# Designing a minibinder against diphthamide biosynthesis protein 3

The binder covers a patch of eukaryotic diphthamide biosynthesis protein 3 made mostly of loops and short strands. One part offers proline, cysteine and leucine side chains for nonpolar packing, while another, near the N-terminus, is rich in acidic residues.

Target sequence: MSVFHDEVEIEDFELDEETDTYYFPCPCGDRFSITKEDLENGEEVAMCPSCSLIIKVIYDKELFMSGEVIEAPPELKLQQAQS

Starting 94-residue binder: GNGNNNRRRLSKEELAEVMRMIFYAVIIGDEELAQRIYNEYRGRGLTSALFRNIVRTARERRERLKRKGKLSRELRLTKRKLKKLLKKMKKKKR

A model of the two together, with the target as the first chain:
């Protein structure tokens, strides 16, 4: 019975282009991983190979499957709002 | 006063719960609580190296949430999660 440790947006993962695998740091010292293919198939769980922690991956399935451009980073939006 | 004897090692599930308690304590900004939890469970599978990794990772997560403007909402959610875990682990000590 696993409980999500955290919910993390896909843009915060680091993509390894050689393997098409997204990585995110685990508190245990290893990394959570999920492949691009898994995301395209609707998977939402990134698992750590070293410990029992799991995270929920937050992403827009329609945007990811369609290949549409991801919205501008929040930092750019914040800067525009201030001006 | 009694001295501390060897306490039983935590199961994998229990260790994950302790890791989450420490992580959440750092997210809400209560690193003194995180230290107290570490002190209680050290020697039962929770090493100093693991504790440092949890704290570092939680600090990085907290900073990112702050930069995205999501920290206030996450604090409320995390406080509820931490309260449930603390209550659960308190019941187990009995």
């Amino acid at each position: 019975m696993s409980v999500f440790h955290d919910e993390v947006e896909i843009e915060d993962f680091e993509l390894d282009e050689e393997t098409d695998t997204y990585y995110f740091p685990c508190p245990c010292g290893d990394r959570f991983s999920i492949t691009k293919e898994d995301l395209e198939n609707g998977e939402e769980v990134a698992m750590c190979p070293s410990c029992s922690l799991i995270i929920k991956v937050i992403y827009d399935k329609e945007l990811f499957m369609s290949g549409e451009v991801i919205e501008a980073p929040p930092e750019l939006k914040l800067q525009q709002a201030q001006s | 006063g009694n001295g501390n004897n060897n306490r039983r090692r935590l199961s994998k599930e229990e260790l994950a719960e302790v890791m989450r308690m420490i992580f959440y304590a750092v997210i809400i900004g209560d690193e003194e609580l995180a230290q107290r939890i570490y002190n209680e469970y050290r020697g039962r599978g929770l090493t100093s190296a693991l504790f440092r990794n949890i704290v570092r990772t939680a600090r990085e997560r907290r900073e990112r949430l702050k930069r995205k403007g999501k920290l206030s909402r996450e604090l409320r959610l995390t406080k509820r999660k931490l309260k449930k875990l603390l209550k659960k682990m308190k019941k187990k000590k009995r």

All structures and outcomes here come from computer prediction, and none is measured in a laboratory. Each mutant carries replacements in the binder and is compared with the reference, the best design so far, which is initially the starting sequence.

## Methionine 19 to phenylalanine

Met19, in the binder's second helix, rests against target Pro27, Cys28 and Leu53. What happens when phenylalanine takes its place?

The replacement is predicted to be strongly deleterious. No reliable binding arrangement emerges, perhaps because a rigid ring cannot follow the contours that flexible methionine fits.

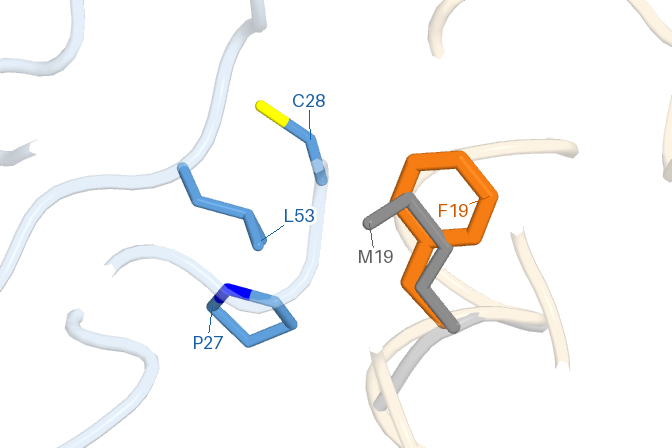
Methionine 19 to phenylalanine is overlaid on the reference pose, with the old side chain gray, the new one orange, and target Pro27, Cys28 and Leu53 blue. In every panel, a dashed line is a polar contact in that particular model; the text follows the consensus of the predictions, so the two can differ.

## Phenylalanine 23 to methionine and arginine 61 to tyrosine

Binder Phe23 lies against target His5 and Pro27, while binder Arg61 forms a salt bridge with target Asp6 and a hydrogen bond to the target's Glu7 backbone. How does replacing both turn out?

The pair is predicted to be neutral, and the reference stays. The binder sits differently, with Met23 against target Val45 and Met47, and Tyr61 against target Phe4. These contacts may offset those lost, so the result says little about either replacement in the original pose.

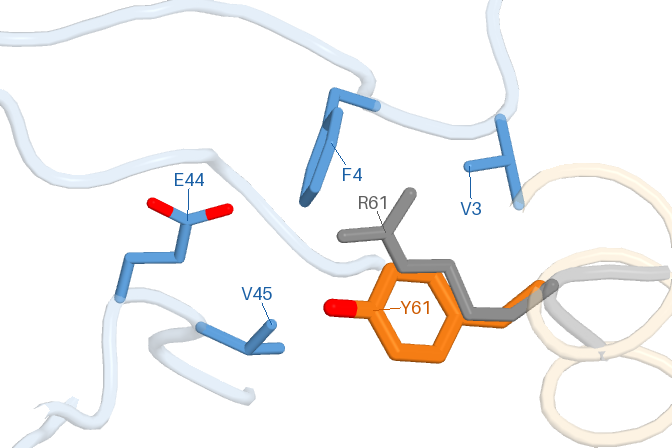
Arginine 61 to tyrosine appears with target Val3, Phe4, Glu44 and Val45, the old binder overlaid on the new pose.

## Isoleucine 54 to methionine

Ile54, in the binder's fourth helix, contacts target Pro27. How does unbranched methionine compare?

This mutant underperforms in silico and cannot be placed confidently on the target. Isoleucine's compact, branched shape may match the proline ring more closely.

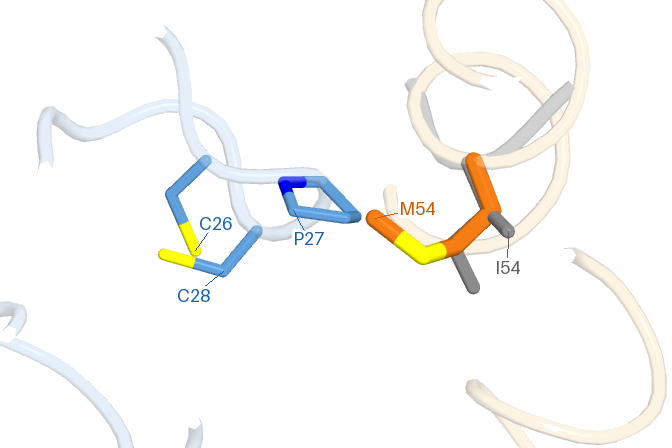
Isoleucine 54 to methionine is overlaid on the reference pose beside target Cys26, Pro27 and Cys28.

## Phenylalanine 23 to leucine and glutamate 74 to isoleucine

Binder Phe23 meets target His5 and Pro27, and binder Glu74 sits near the similarly charged target Asp6. What follows when both become aliphatic?

The combination is predicted to weaken binding greatly, leaving no dependable pose. Losing the aromatic ring may outweigh any relief of charge repulsion, although the two effects are not separated.

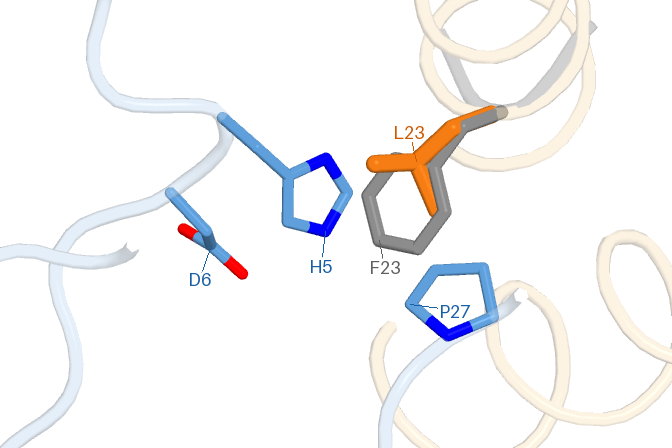
Phenylalanine 23 to leucine is overlaid on the reference pose beside target His5, Asp6 and Pro27.

## Isoleucine 54 to valine

Valine keeps the branching of binder Ile54 but has one carbon fewer to offer target Pro27. How does it fare?

Valine is disfavored by the calculation, and the binder's placement becomes uncertain. Together with the methionine result, this suggests that both reach and shape matter here.

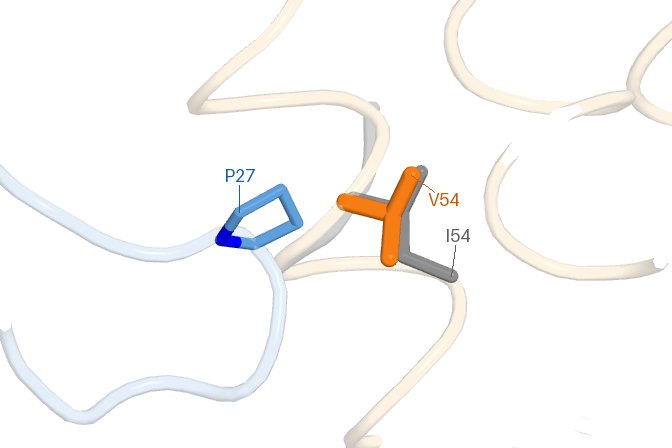
Isoleucine 54 to valine is overlaid on the reference pose beside target Pro27.

## Phenylalanine 23 to tyrosine and leucine 50 to serine

Binder Phe23 touches target His5 and Pro27, and binder Leu50 covers target Cys28. What is the effect of introducing a hydroxyl group at each position?

The pair is predicted to be harmful, with no well-defined complex. Burying a hydroxyl without a partner is costly and serine offers less packing surface, so either replacement could be responsible.

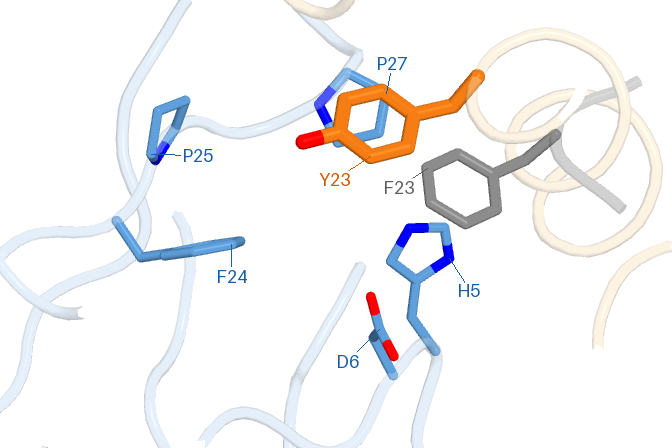
Phenylalanine 23 to tyrosine is shown with target His5, Asp6, Phe24, Pro25 and Pro27.

## Alanine 16 to phenylalanine and isoleucine 54 to leucine

Binder Ala16 only grazes target Leu53, while binder Ile54 sits on target Pro27. What comes of enlarging the first and moving the branch of the second?

The mutant underperforms in silico and lacks a trustworthy pose. Leucine may fit the proline less well than isoleucine, or the added ring may crowd the interface.

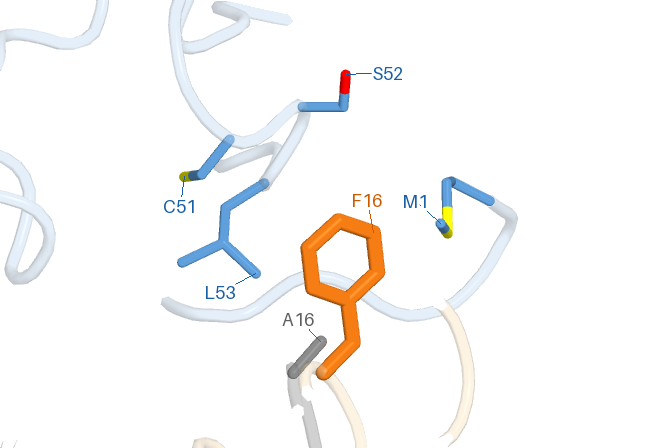
Alanine 16 to phenylalanine is shown with target Met1, Cys51, Ser52 and Leu53.

## Leucine 50 to tyrosine

Binder Leu50 leans on target Cys28 from the fourth helix. How does a larger, aromatic side chain do there?

Tyrosine is strongly disfavored by the calculation. No convincing complex forms, possibly because the space beside this target loop cannot accommodate a long ring with a polar tip.

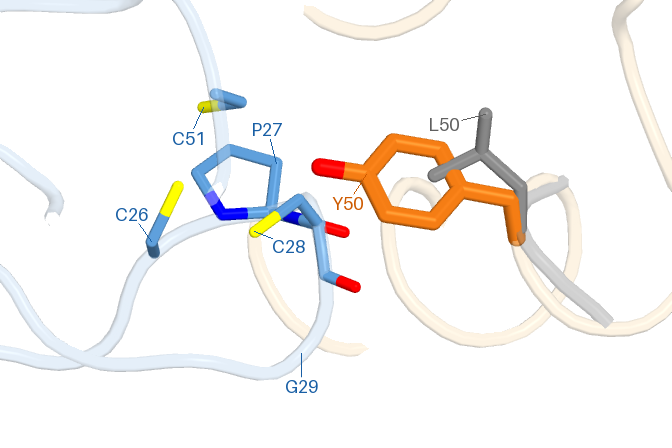
Leucine 50 to tyrosine is overlaid on the reference pose beside target Cys26, Pro27, Cys28, Gly29 and Cys51.

## Threonine 57 to isoleucine

Binder Thr57 also adjoins target Pro27. What does the more hydrophobic isoleucine do?

It is predicted to weaken binding, and the pose is unresolved. Extra bulk may be hard to fit around a proline already surrounded by binder side chains.

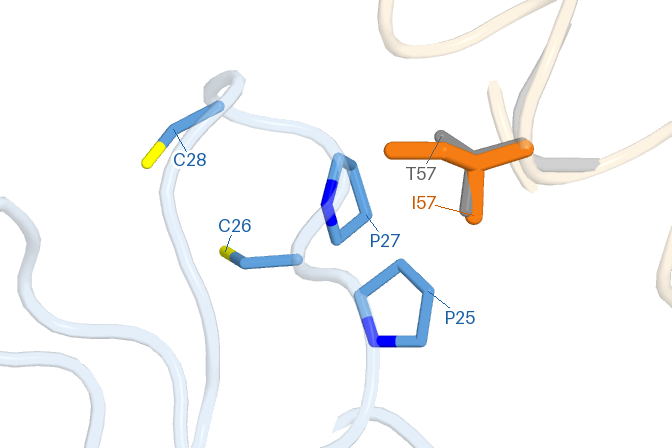
Threonine 57 to isoleucine is overlaid on the reference pose beside target Pro25, Cys26, Pro27 and Cys28.

## Lysine 12 to arginine and leucine 46 to methionine

Binder Lys12 brushes target Ser52, and Leu46, in a binder loop, makes no lasting target contact. What do these conservative replacements bring?

They are predicted to be beneficial, and both enter the new reference. Arg12 lightly contacts target Pro49, Ser50, Cys51 and Ser52, while binder Met46 still has no consistent partner. Arginine's broad guanidinium group may suit that loop, but such faint contacts do not clearly explain the gain or assign it to either replacement.

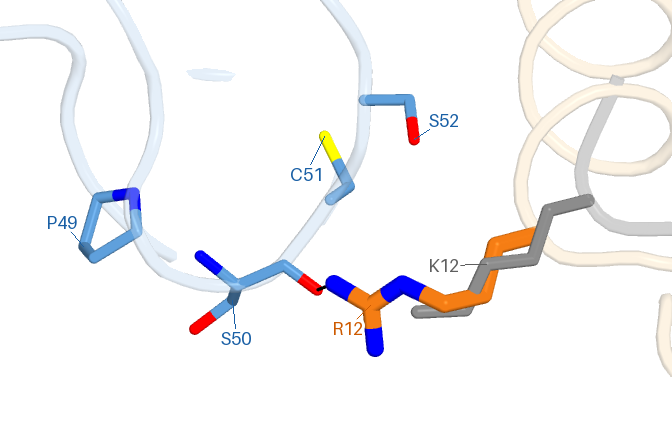
Lysine 12 to arginine is shown with target Pro49, Ser50, Cys51 and Ser52.

## Methionine 19 to valine and isoleucine 54 to tyrosine

In the reference, binder Met19 contacts target Pro27 and Cys28, and binder Ile54 meets the same proline. What if one shrinks while the other grows?

The result is predicted to be highly deleterious, with no reliable placement. Added volume on one helix probably cannot restore packing lost on the other.

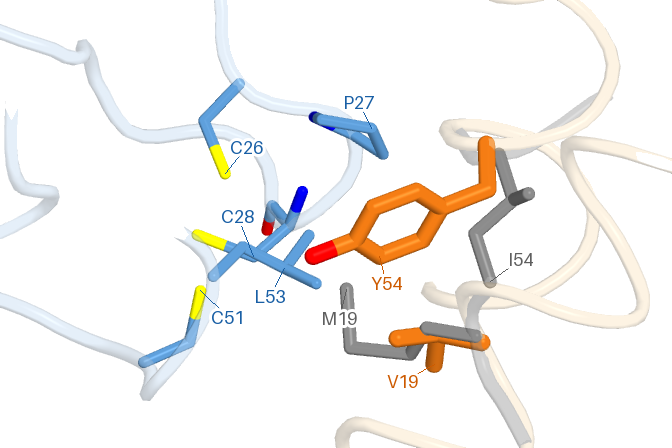
Methionine 19 to valine and isoleucine 54 to tyrosine are overlaid on the reference pose beside target Cys26, Pro27, Cys28, Cys51 and Leu53.

## Alanine 16 to glycine and methionine 19 to arginine

Binder Ala16 now rests on target Ser52, a helical turn from Met19, which covers target Pro27 and Cys28. How do glycine and arginine compare?

This mutant underperforms in silico by a wide margin and finds no settled pose. Glycine may loosen the helix, and arginine would bring a charge into a largely nonpolar contact.

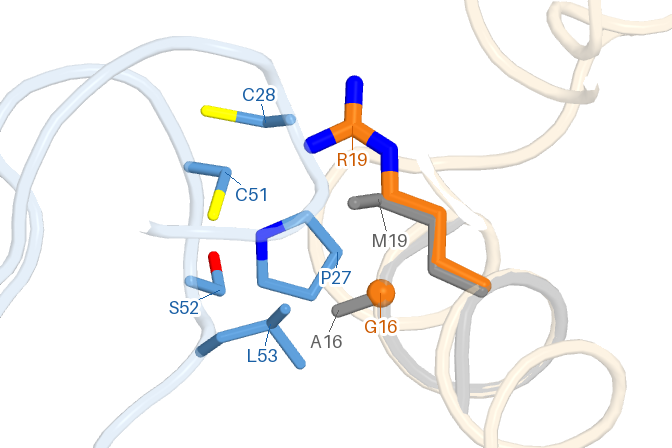
Alanine 16 to glycine and methionine 19 to arginine are overlaid on the reference pose beside target Pro27, Cys28, Cys51, Ser52 and Leu53.

## Arginine 20 to lysine and leucine 50 to phenylalanine

Binder Arg20 lies along target Val3 and Leu53, and binder Leu50 touches target Cys28. What happens when each keeps its general chemistry but changes shape?

The pair is predicted to be very harmful, leaving the complex poorly defined. A ring at binder position 50 is a plausible cause, given the tyrosine result, though lysine may contribute.

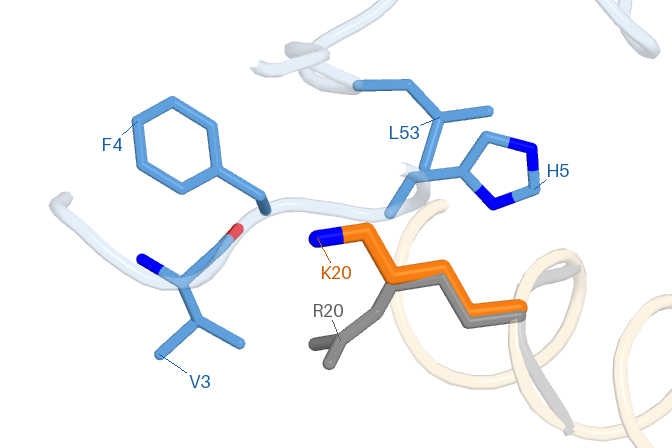
Arginine 20 to lysine is overlaid on the reference pose beside target Val3, Phe4, His5 and Leu53.

## Arginine 20 to serine and lysine 84 to methionine

Binder Arg20 contacts target Val3 and Leu53, whereas Lys84, in the binder's fifth helix, has no stable target partner. What follows from removing both positive charges?

The combination is predicted to strengthen binding greatly, and this mutant becomes the reference. Ser20 hydrogen bonds to target His5, binder Arg61 gains packing against target Phe24, and binder Met84 remains without a regular contact. A small polar residue may let the second helix seat more comfortably, but neither replacement is tested alone.

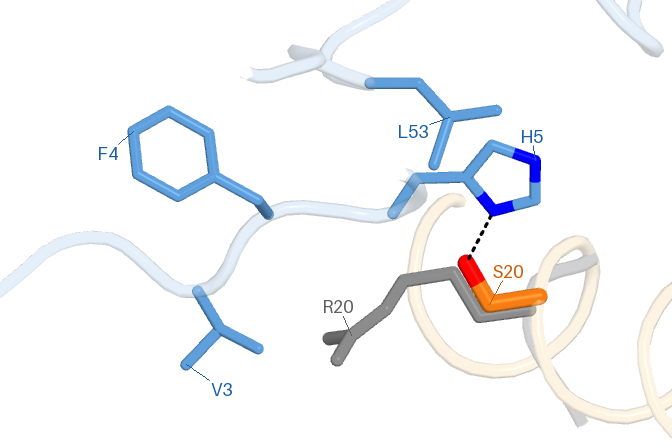
Arginine 20 to serine is shown with target Val3, Phe4, His5 and Leu53.

## Glutamate 13 to aspartate and arginine 61 to methionine

Binder Glu13 skims target Ser52, while binder Arg61 pairs with target Asp6 and lies against target Phe24. How do a shorter acid and an uncharged chain fare?

They are heavily disfavored by the calculation, which yields no credible pose. Methionine cannot form the salt bridge, a likely cost in this arrangement, and aspartate may also destabilize its helix. The earlier neutral mutant lacking Arg61 sits in a different pose.

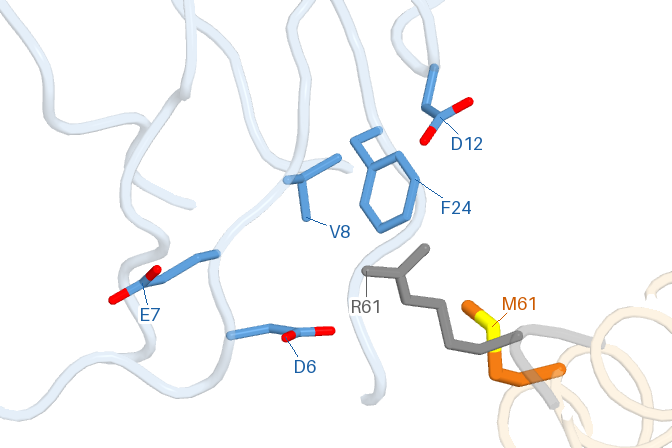
Arginine 61 to methionine is shown with target Asp6, Glu7, Val8, Asp12 and Phe24.

## Tyrosine 24 to asparagine and threonine 57 to valine

Binder Tyr24 rests against target His5 and hydrogen bonds to its backbone, while binder Thr57 touches target Pro27. What results from replacing the two together?

The change is predicted to be strongly deleterious. Binder Asn24 loses steady contact with the target, while Val57 packs against target Cys26 and Pro27. Asparagine is probably too short to reach tyrosine's partner, although valine may share the blame, given the isoleucine result at position 57.

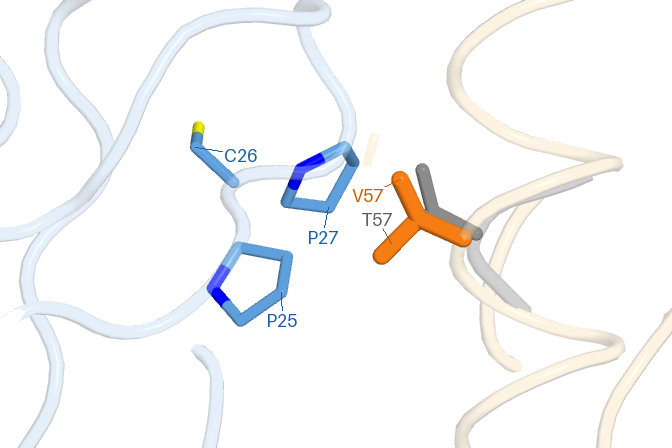
Threonine 57 to valine is shown with target Pro25, Cys26 and Pro27.

## Threonine 78 to methionine

Thr78, in the binder's fifth helix, makes no persistent target contact. What does the longer methionine do?

This mutant outperforms the reference in silico and replaces it. Met78 just reaches target Asp6, and binder Lys81 gains a hydrogen bond to the backbone of target Phe4. The benefit may be indirect: methionine suits helices better than threonine and could help position this one.

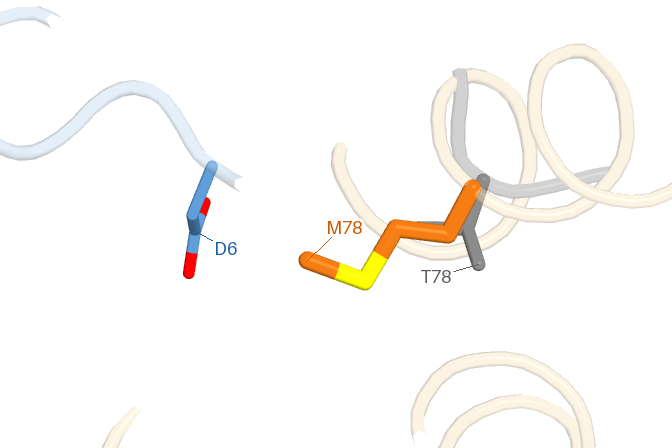
Threonine 78 to methionine is shown with target Asp6.

## The resulting design and the target's preferences

The best design overall far outperforms the start in silico and has a confidently predicted interface. It carries lysine 12 to arginine, arginine 20 to serine, leucine 46 to methionine, threonine 78 to methionine and lysine 84 to methionine.

Final sequence: GNGNNNRRRLSREELAEVMSMIFYAVIIGDEELAQRIYNEYRGRGMTSALFRNIVRTARERRERLKRKGKLSRELRLMKRKLKMLLKKMKKKKR

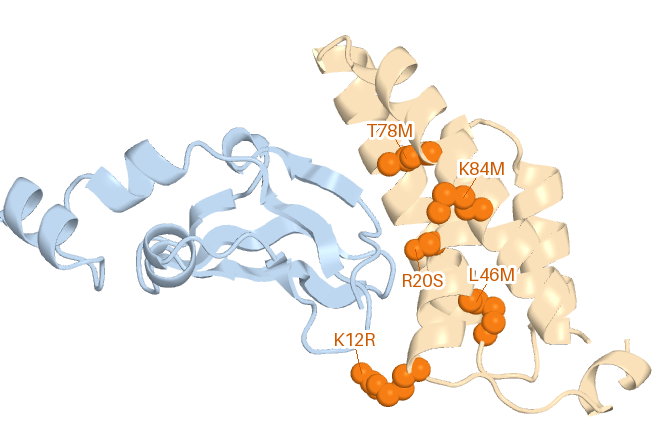
The whole final complex shows the target in pale blue and the binder in pale orange, with side chains that differ from the start as orange spheres.

The predictions favor a closely fitted, mostly nonpolar cradle around target Pro27 and Cys28. The binder supplies it with flexible Met19, aromatic Phe23, aliphatic Leu50, branched Ile54 and small Thr57. Single replacements support keeping positions 19, 50, 54 and 57, whereas the evidence for Phe23 comes only from pairs. Nearby, binder Ala16 fits against target Ser52 and Leu53, and the untested binder Asn53 hydrogen bonds to the backbone of target Cys28.

Around that core, the predictions favor polar partners for the target's N-terminal stretch. The binder's small Ser20 and long, aromatic Tyr24 both hydrogen bond to target His5. Its positive Arg61, Lys68 and Lys70 meet target Asp6, Asp12 and Glu9, respectively, though those lysines are never varied. Methionine is preferred to threonine at binder position 78.

The calculations argue against rings at binder positions 19 and 50, reshaping Ile54, enlarging Thr57 and, less certainly, shortening Tyr24 or removing the charge of Arg61. They favor preserving the packing around the target's proline and seeking gains at its margins.